# Designing a minibinder against a DUF1064 domain-containing protein

How can a small helical binder cover a greasy patch while also satisfying the polar groups around it? This is the problem posed by a DUF1064 domain-containing protein from metagenomes, whose site mixes hydrophobic and aromatic side chains with charges and backbone groups.

Target sequence: MRWTEEQYETFRKGREKRRPAPVKKRDGMNKTEAAYGEHLEMLKKAGEIVDYRFEPLKLRLADKTYYNPDYLVIYPGHFEIHEVKGFWRDDARLKIKVAAEMFPWFLFRAIQRDGKGWRYEEF

Starting binder, 78 residues: MTEREREIKAIASALVALIAYETGSINEEEFIEKLREAFSEMADKEAGKELFEKAVKILEEGGDLQKLFFEFVDEIKR

Folding the sequences together gives this model.
Amino acid sequence: MRWTEEQYETFRKGREKRRPAPVKKRDGMNKTEAAYGEHLEMLKKAGEIVDYRFEPLKLRLADKTYYNPDYLVIYPGHFEIHEVKGFWRDDARLKIKVAAEMFPWFLFRAIQRDGKGWRYEEF
Amino acid sequence: MTEREREIKAIASALVALIAYETGSINEEEFIEKLREAFSEMADKEAGKELFEKAVKILEEGGDLQKLFFEFVDEIKR
């Protein structure tokens, strides 16, 4: 099957209608998440990662229980989920642990501001 | 962007769509459309068409799409 101009426009319009808004405006992003996004952009421009996407996923952990990670980070040979935390709540760490067990094809990391840099915790 | 980087990004998009489909966020028709879009972004257009056709066939047979995608990721690492 080939792509005609008409087929492409129909596909594009259908995608726009059906696609949730997985990437929020900066207004829906807290300050720490925004700063980490700038860090990821720097890594992309430096060639350290291929790309990243803000809030692209809704992971089902159980009936009516979901986890929406902050970032999907695309490396040349694997994928990571990065969760930016300014302050840990008890249930947030639990959700990430469960997600890491249920979705083993992603490496899950929690990211905290650490002085002028970032601190990482793997799950 | 390199050809390899376009390929890994296409797989990332396919994985996002697969998860949305498995969680019921999109239906099968929407999933197939998202797969077509993702693989059309590959630099090797013939490989993209072949991968899409293989993915749809696996979906129809109830096979393992995750295995397909990760095998492809392993191939482009070479």
């Amino acid at each position: 099957m080939r792509w005609t101009e008409e087929q492409y426009e129909t596909f594009r319009k259908g995608r726009e209608k059906r696609r949730p808004a997985p990437v929020k405006k900066r207004d829906g992003m807290n300050k720490t998440e925004a700063a980490y996004g700038e860090h990821l952009e720097m890594l992309k421009k430096a060639g350290e990662i291929v790309d990243y996407r803000f809030e692209p996923l809704k992971l089902r952990l159980a009936d009516k229980t979901y986890y929406n990670p902050d970032y999907l980070v695309i490396y040349p040979g694997h994928f990571e989920i990065h969760e930016v935390k300014g302050f840990w709540r008890d249930d947030a760490r639990l959700k990430i642990k469960v997600a890491a067990e249920m979705f083993p094809w992603f490496l899950f990391r929690a990211i905290q501001r650490d002085g002028k840099g970032w601190r990482y915790e793997e799950f | 962007m390199t050809e390899r980087e376009r390929e890994i990004k296409a797989i990332a998009s396919a994985l996002v769509a697969l998860i949305a489909y498995e969680t019921g966020s999109i239906n099968e028709e929407e999933f197939i459309e998202k797969l077509r879009e993702a693989f059309s972004e590959m630099a090797d257009k013939e490989a993209g068409k072949e991968l899409f056709e293989k993915a749809v066939k696996i979906l129809e047979e109830g096979g393992d799409l995750q295995k397909l995608f990760f095998e492809f990721v392993d191939e482009i690492k070479r």

All structures and effects described here are computed, not measured. Each round changes the incumbent, the best design so far, and is judged against it.

## Round 1: R4L

How does R4L affect the bound state?

Result: It is predicted to be greatly destabilised. The binder's loop residue R4 has no steady target contact, yet with leucine there the complex cannot be modelled reliably. The contacts offer no explanation.

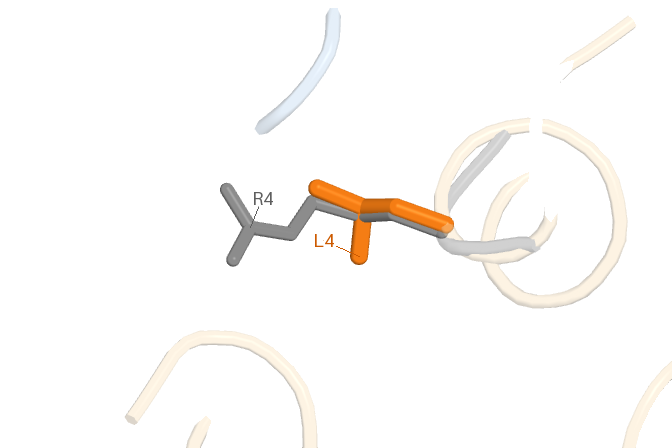
R4L, with no target residue near enough to draw; close-ups show old side chains in gray, new ones in orange and target residues in blue. The close-ups each come from a single predicted structure, whose polar contacts are dashed; the text goes by what most predictions agree on, which may be fewer bonds.

## Round 2: E5A/I19N

Would E5A/I19N be a stronger or a weaker candidate?

Result: Far stronger, the prediction suggests, and it becomes the incumbent. On helix 1, A5 rests on target V50 as E5 did. I19 lies against target L57, L59 and F106, whereas N19, in a shifted pose, keeps L57 and hydrogen-bonds to the target's K58 backbone. Satisfying that backbone may outweigh the lost packing, though neither change is tested alone.

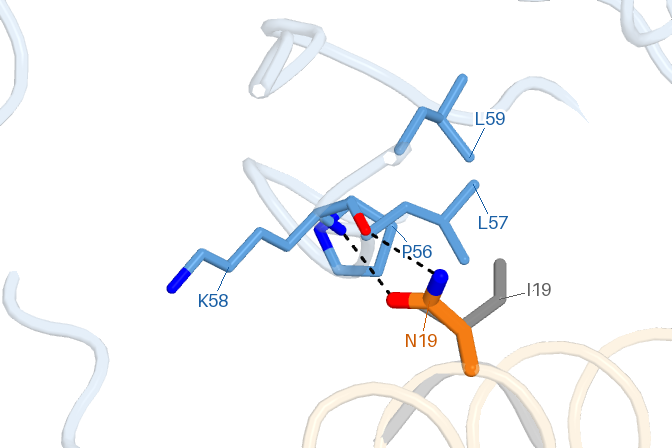
I19N beside target P56, L57, K58 and L59.

## Round 3: N19R/Q66I

Might N19R/Q66I be expected to bind more poorly?

Result: Yes, much poorer binding is expected, and no dependable pose emerges. The changes replace the amide bonded to target K58 and, on helix 4, the glutamine against target W105. Long, charged arginine may fit badly, but either change could be responsible.

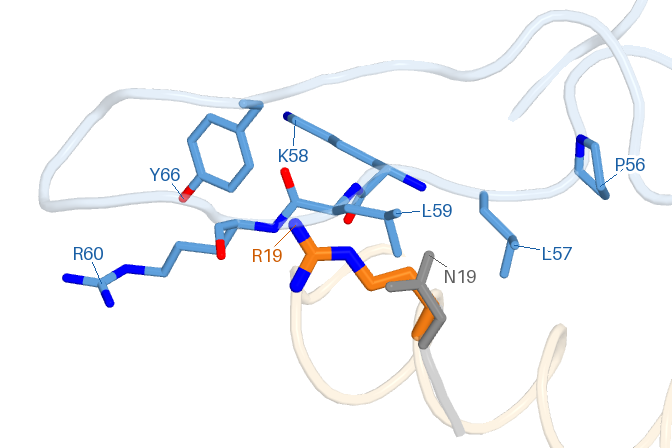
N19R near target L57, K58, R60 and Y66.

## Round 4: K9Y/L59N

What is the impact of K9Y/L59N on the bound state?

Result: It is destabilised in the prediction. On helix 1, K9 forms a salt bridge with target D51. Y9 gives this up as the pose shifts, adding packing on target I74 and a hydrogen bond to target R53. The charge pair may be worth more, although L59N, away from the interface, could disturb the binder's helix 3.

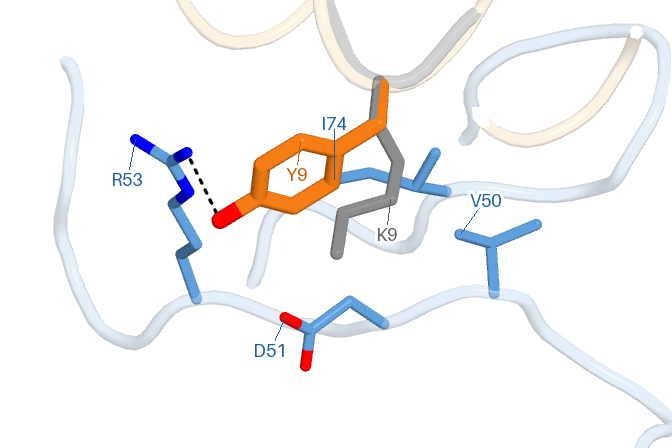
K9Y among target V50, D51, R53 and I74.

## Round 5: A12D/T23Y

Is A12D/T23Y a stronger or a weaker candidate?

Result: It is predicted to be far weaker, despite new bonds on helix 1. D12 pairs with target R53, and Y23 hydrogen-bonds to the backbone of target K58 and R60. However, D12 puts a charge against target I74 and F79, where alanine sat, and may be costly to strip of water. The pose also shifts, pulling binder V73 off F79.

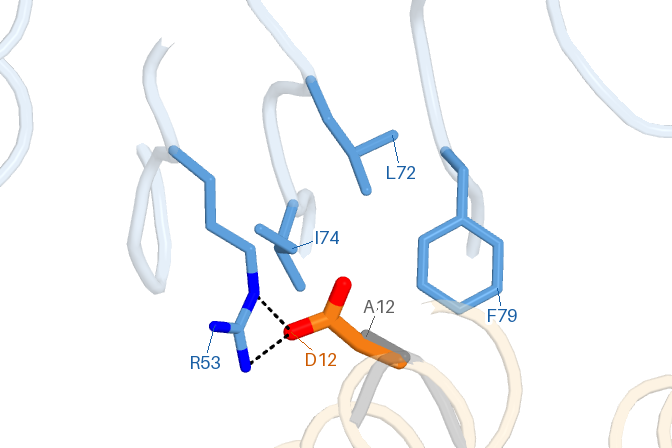
A12D beside target R53, L72, I74 and F79.

## Round 6: I8P/N19H

Should I8P/N19H bind more poorly?

Result: Yes, far more poorly by prediction, with no reliable placement. I8 covers target V50, I74 and F79, and proline there could distort helix 1. Histidine also displaces the amide bonded to target K58, so the cause is unresolved.

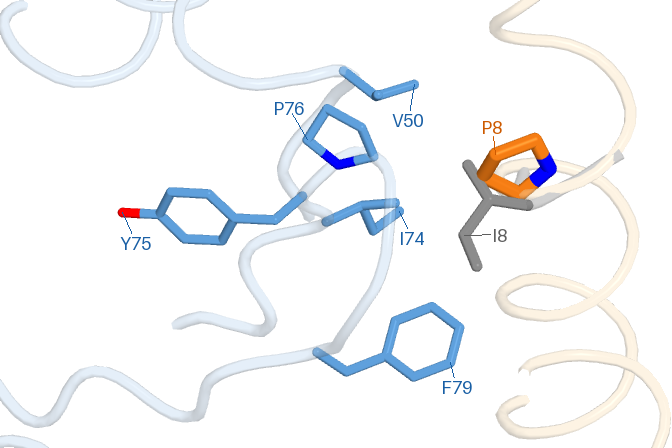
I8P near target V50, I74, P76 and F79.

## Round 7: V16A/F70L

What does V16A/F70L do to the bound state?

Result: The modelled state is severely destabilised, and its pose is uncertain. V16 on helix 1 touches target P56, while F70 on helix 4 covers target F79 and W105. Shrinking both plausibly leaves too little hydrophobic contact.

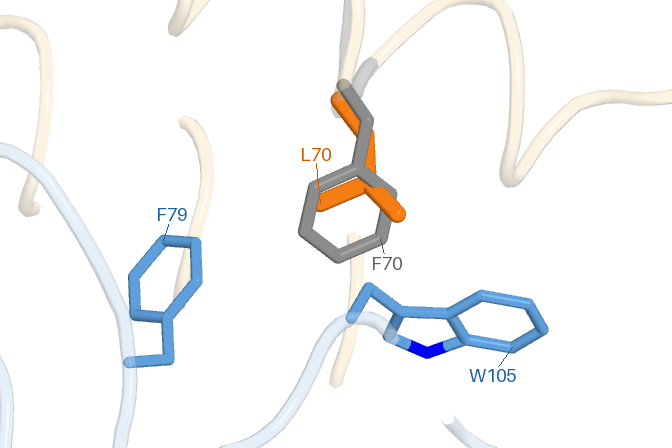
F70L facing target F79 and W105.

## Round 8: N27F/L59Q

Would N27F/L59Q make a stronger or a weaker candidate?

Result: Neither; it is predicted to be about equivalent, and the incumbent stays. The pose shifts, but neither binder loop position 27 nor helix 3 position 59 holds a steady target contact, before or after.

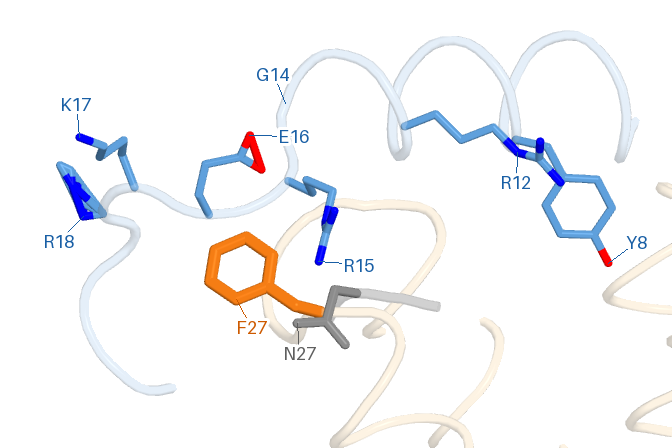
N27F with target Y8, R12, R15 and R18.

## Round 9: R4N/S25N

Might R4N/S25N bind more poorly?

Result: Yes, poorer binding is expected. In the binder's loops, N4 loses arginine's glancing contact with target P76, while N25 newly grazes target K58. The pose moves, but such faint contacts explain little.

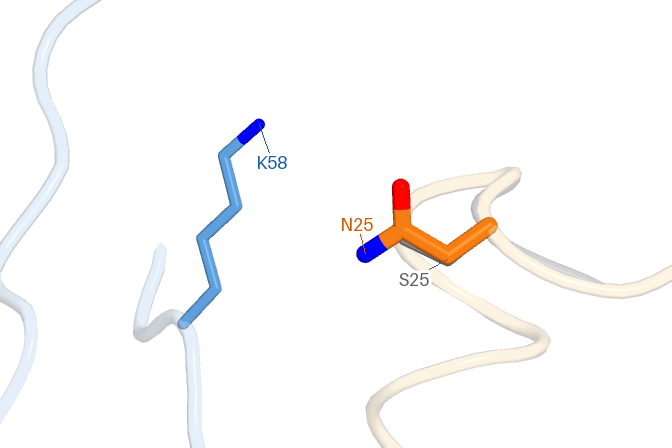
S25N near target K58.

## Round 10: I8Y

How would you characterise the effect of I8Y on the bound state?

Result: It is predicted to be stabilised, and this variant is the new incumbent. Where I8 covers target V50, I74 and F79, Y8 lies on the target's P76 and G77 and hydrogen-bonds to the G77 backbone. The pose shifts, bringing binder V73 onto G77 and binder A5 off V50. A flat ring seems to suit this loop, where glycine leaves the backbone accessible.

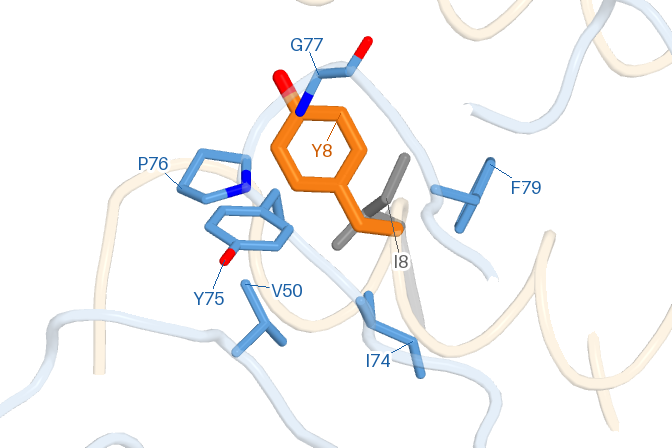
I8Y with target V50, I74, P76, G77 and F79.

## Round 11: K9R/V73K

Is K9R/V73K the stronger or the weaker candidate?

Result: Weaker, the prediction says. R9 keeps the salt bridge to target D51 but loses lysine's packing there and on target V50. On helix 4, K73 keeps valine's contact with target F79 and hydrogen-bonds to the target's G77 backbone, while binder Y8 loses its own bond there. The shifted pose may simply swap one bond for another while packing less well.

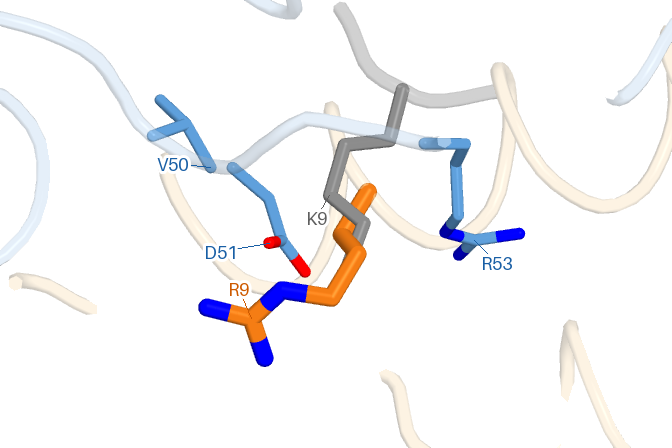
K9R beside target V50, D51 and R53.

## Round 12: I11T

Would you expect I11T to bind more poorly?

Result: Yes, weaker binding is predicted. T11 on helix 1 still touches target F79, but being smaller and more polar, it probably covers the ring less well. Binder Y8 also loses its hydrogen bond to target G77.

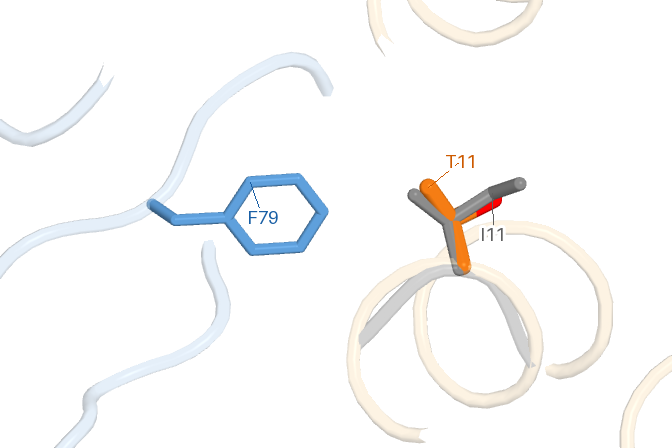
I11T against target F79.

## Round 13: N19L/F70Y

How does the bound state respond to N19L/F70Y?

Result: It is heavily destabilised in the prediction. L19 retains target L57, but its side chain cannot hydrogen-bond, and the link to the target's K58 backbone disappears. In the shifted pose, Y70 keeps target W105 but trades F79 for P104. Either loss could matter.

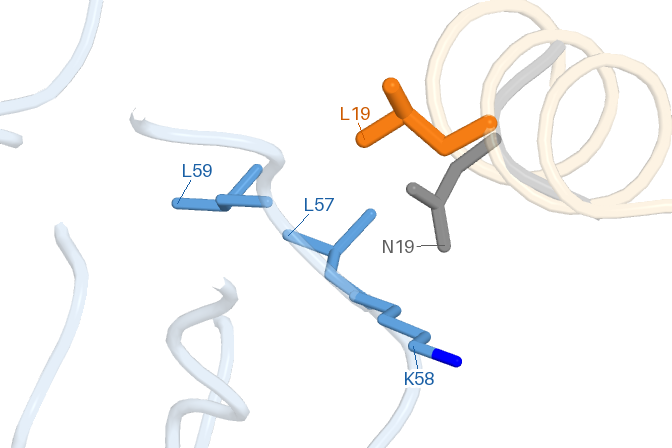
N19L near target L57, K58 and L59.

## Round 14: L15F/K77I

Does L15F/K77I make a stronger or a weaker candidate?

Result: A weaker one, by prediction. On helix 1, L15 touches target F79 and F106, whereas F15 touches F79 and W105. On helix 4, I77 meets target G77 as lysine did. The rigid ring may fit less well than leucine, though its effect is not isolated.

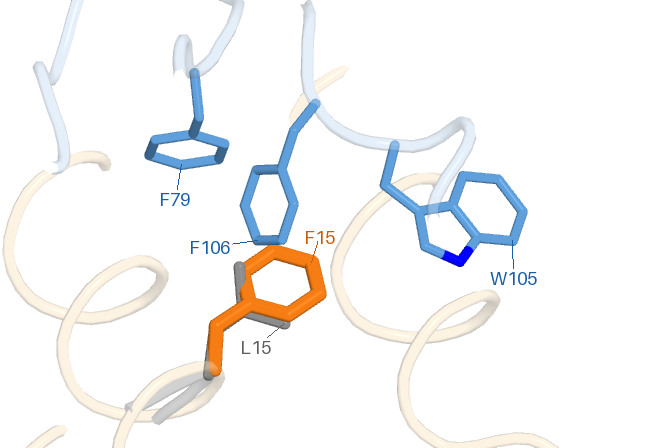
L15F among target F79, W105 and F106.

## Round 15: S13D/F70M

Might S13D/F70M be expected to bind more poorly?

Result: No; it is predicted to bind better and becomes the incumbent. On helix 1, S13 only brushes target R53, but D13 forms a salt bridge with it. M70 keeps phenylalanine's contacts with target F79 and W105, and binder L15 gains W105. The charge pair, methionine's flexibility or both may help. Binder Y8 loses its bond to target G77, so that bond appears dispensable.

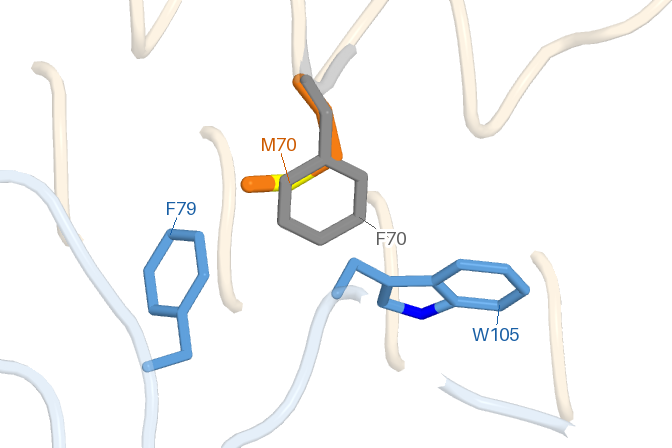
F70M against target F79 and W105.

## Round 16: Y8F/L15F

What effect does Y8F/L15F have on the bound state?

Result: Strong destabilisation is predicted. F8 keeps tyrosine's contacts with target P76 and G77 and adds H78 and F79, while F15 touches F79 and W105 as leucine did. The pose shifts, and binder M70 leaves F79 while V73 leaves G77. The two rings may crowd helix 4 away.

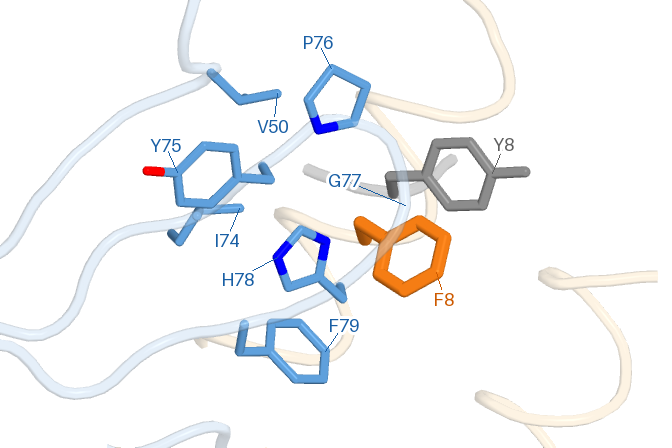
Y8F near target P76, G77, H78 and F79.

## What the target asks of a binder

The best design combines E5A/I8Y/S13D/I19N/F70M. It is predicted to bind far better than the start, and its interface is modelled with confidence.

Final sequence: MTERAREYKAIADALVALNAYETGSINEEEFIEKLREAFSEMADKEAGKELFEKAVKILEEGGDLQKLFMEFVDEIKR

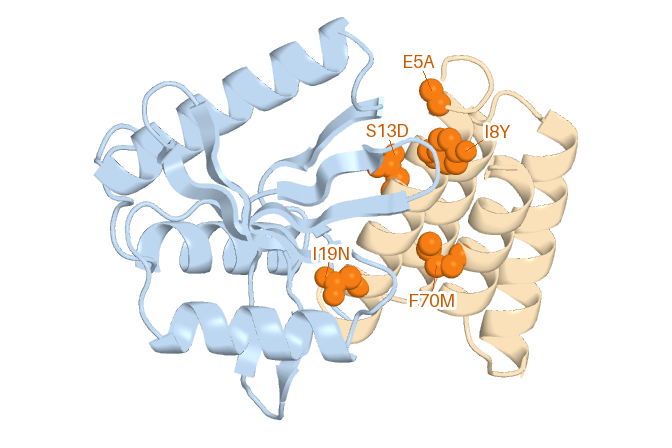
The final complex, with the target pale blue, the binder pale orange and side chains that differ from the start as orange spheres.

The predictions favor a hydrophobic centre built from helices 1 and 4. Binder I11, A12, L15, M70 and V73 surround target F79, while L15, Q66 and M70 meet target W105. Position 11 prefers isoleucine to threonine, 12 appears to need a small nonpolar residue, and 15 and 70 do best with flexible hydrophobic chains.

Around this centre, the predictions favor tyrosine at 8 on the target's P76 and G77, lysine at 9 by target V50 and D51, valine at 16 on target P56 and L57, aspartate at 13 for target R53, and asparagine at 19 for the target's K58 backbone.

They argue against a charge at 12, proline at 8, phenylalanine at 15, shrinking 16 and 70 together, and replacing N19 or R4. Most of these lessons come from paired changes, so they remain inferences about any single position.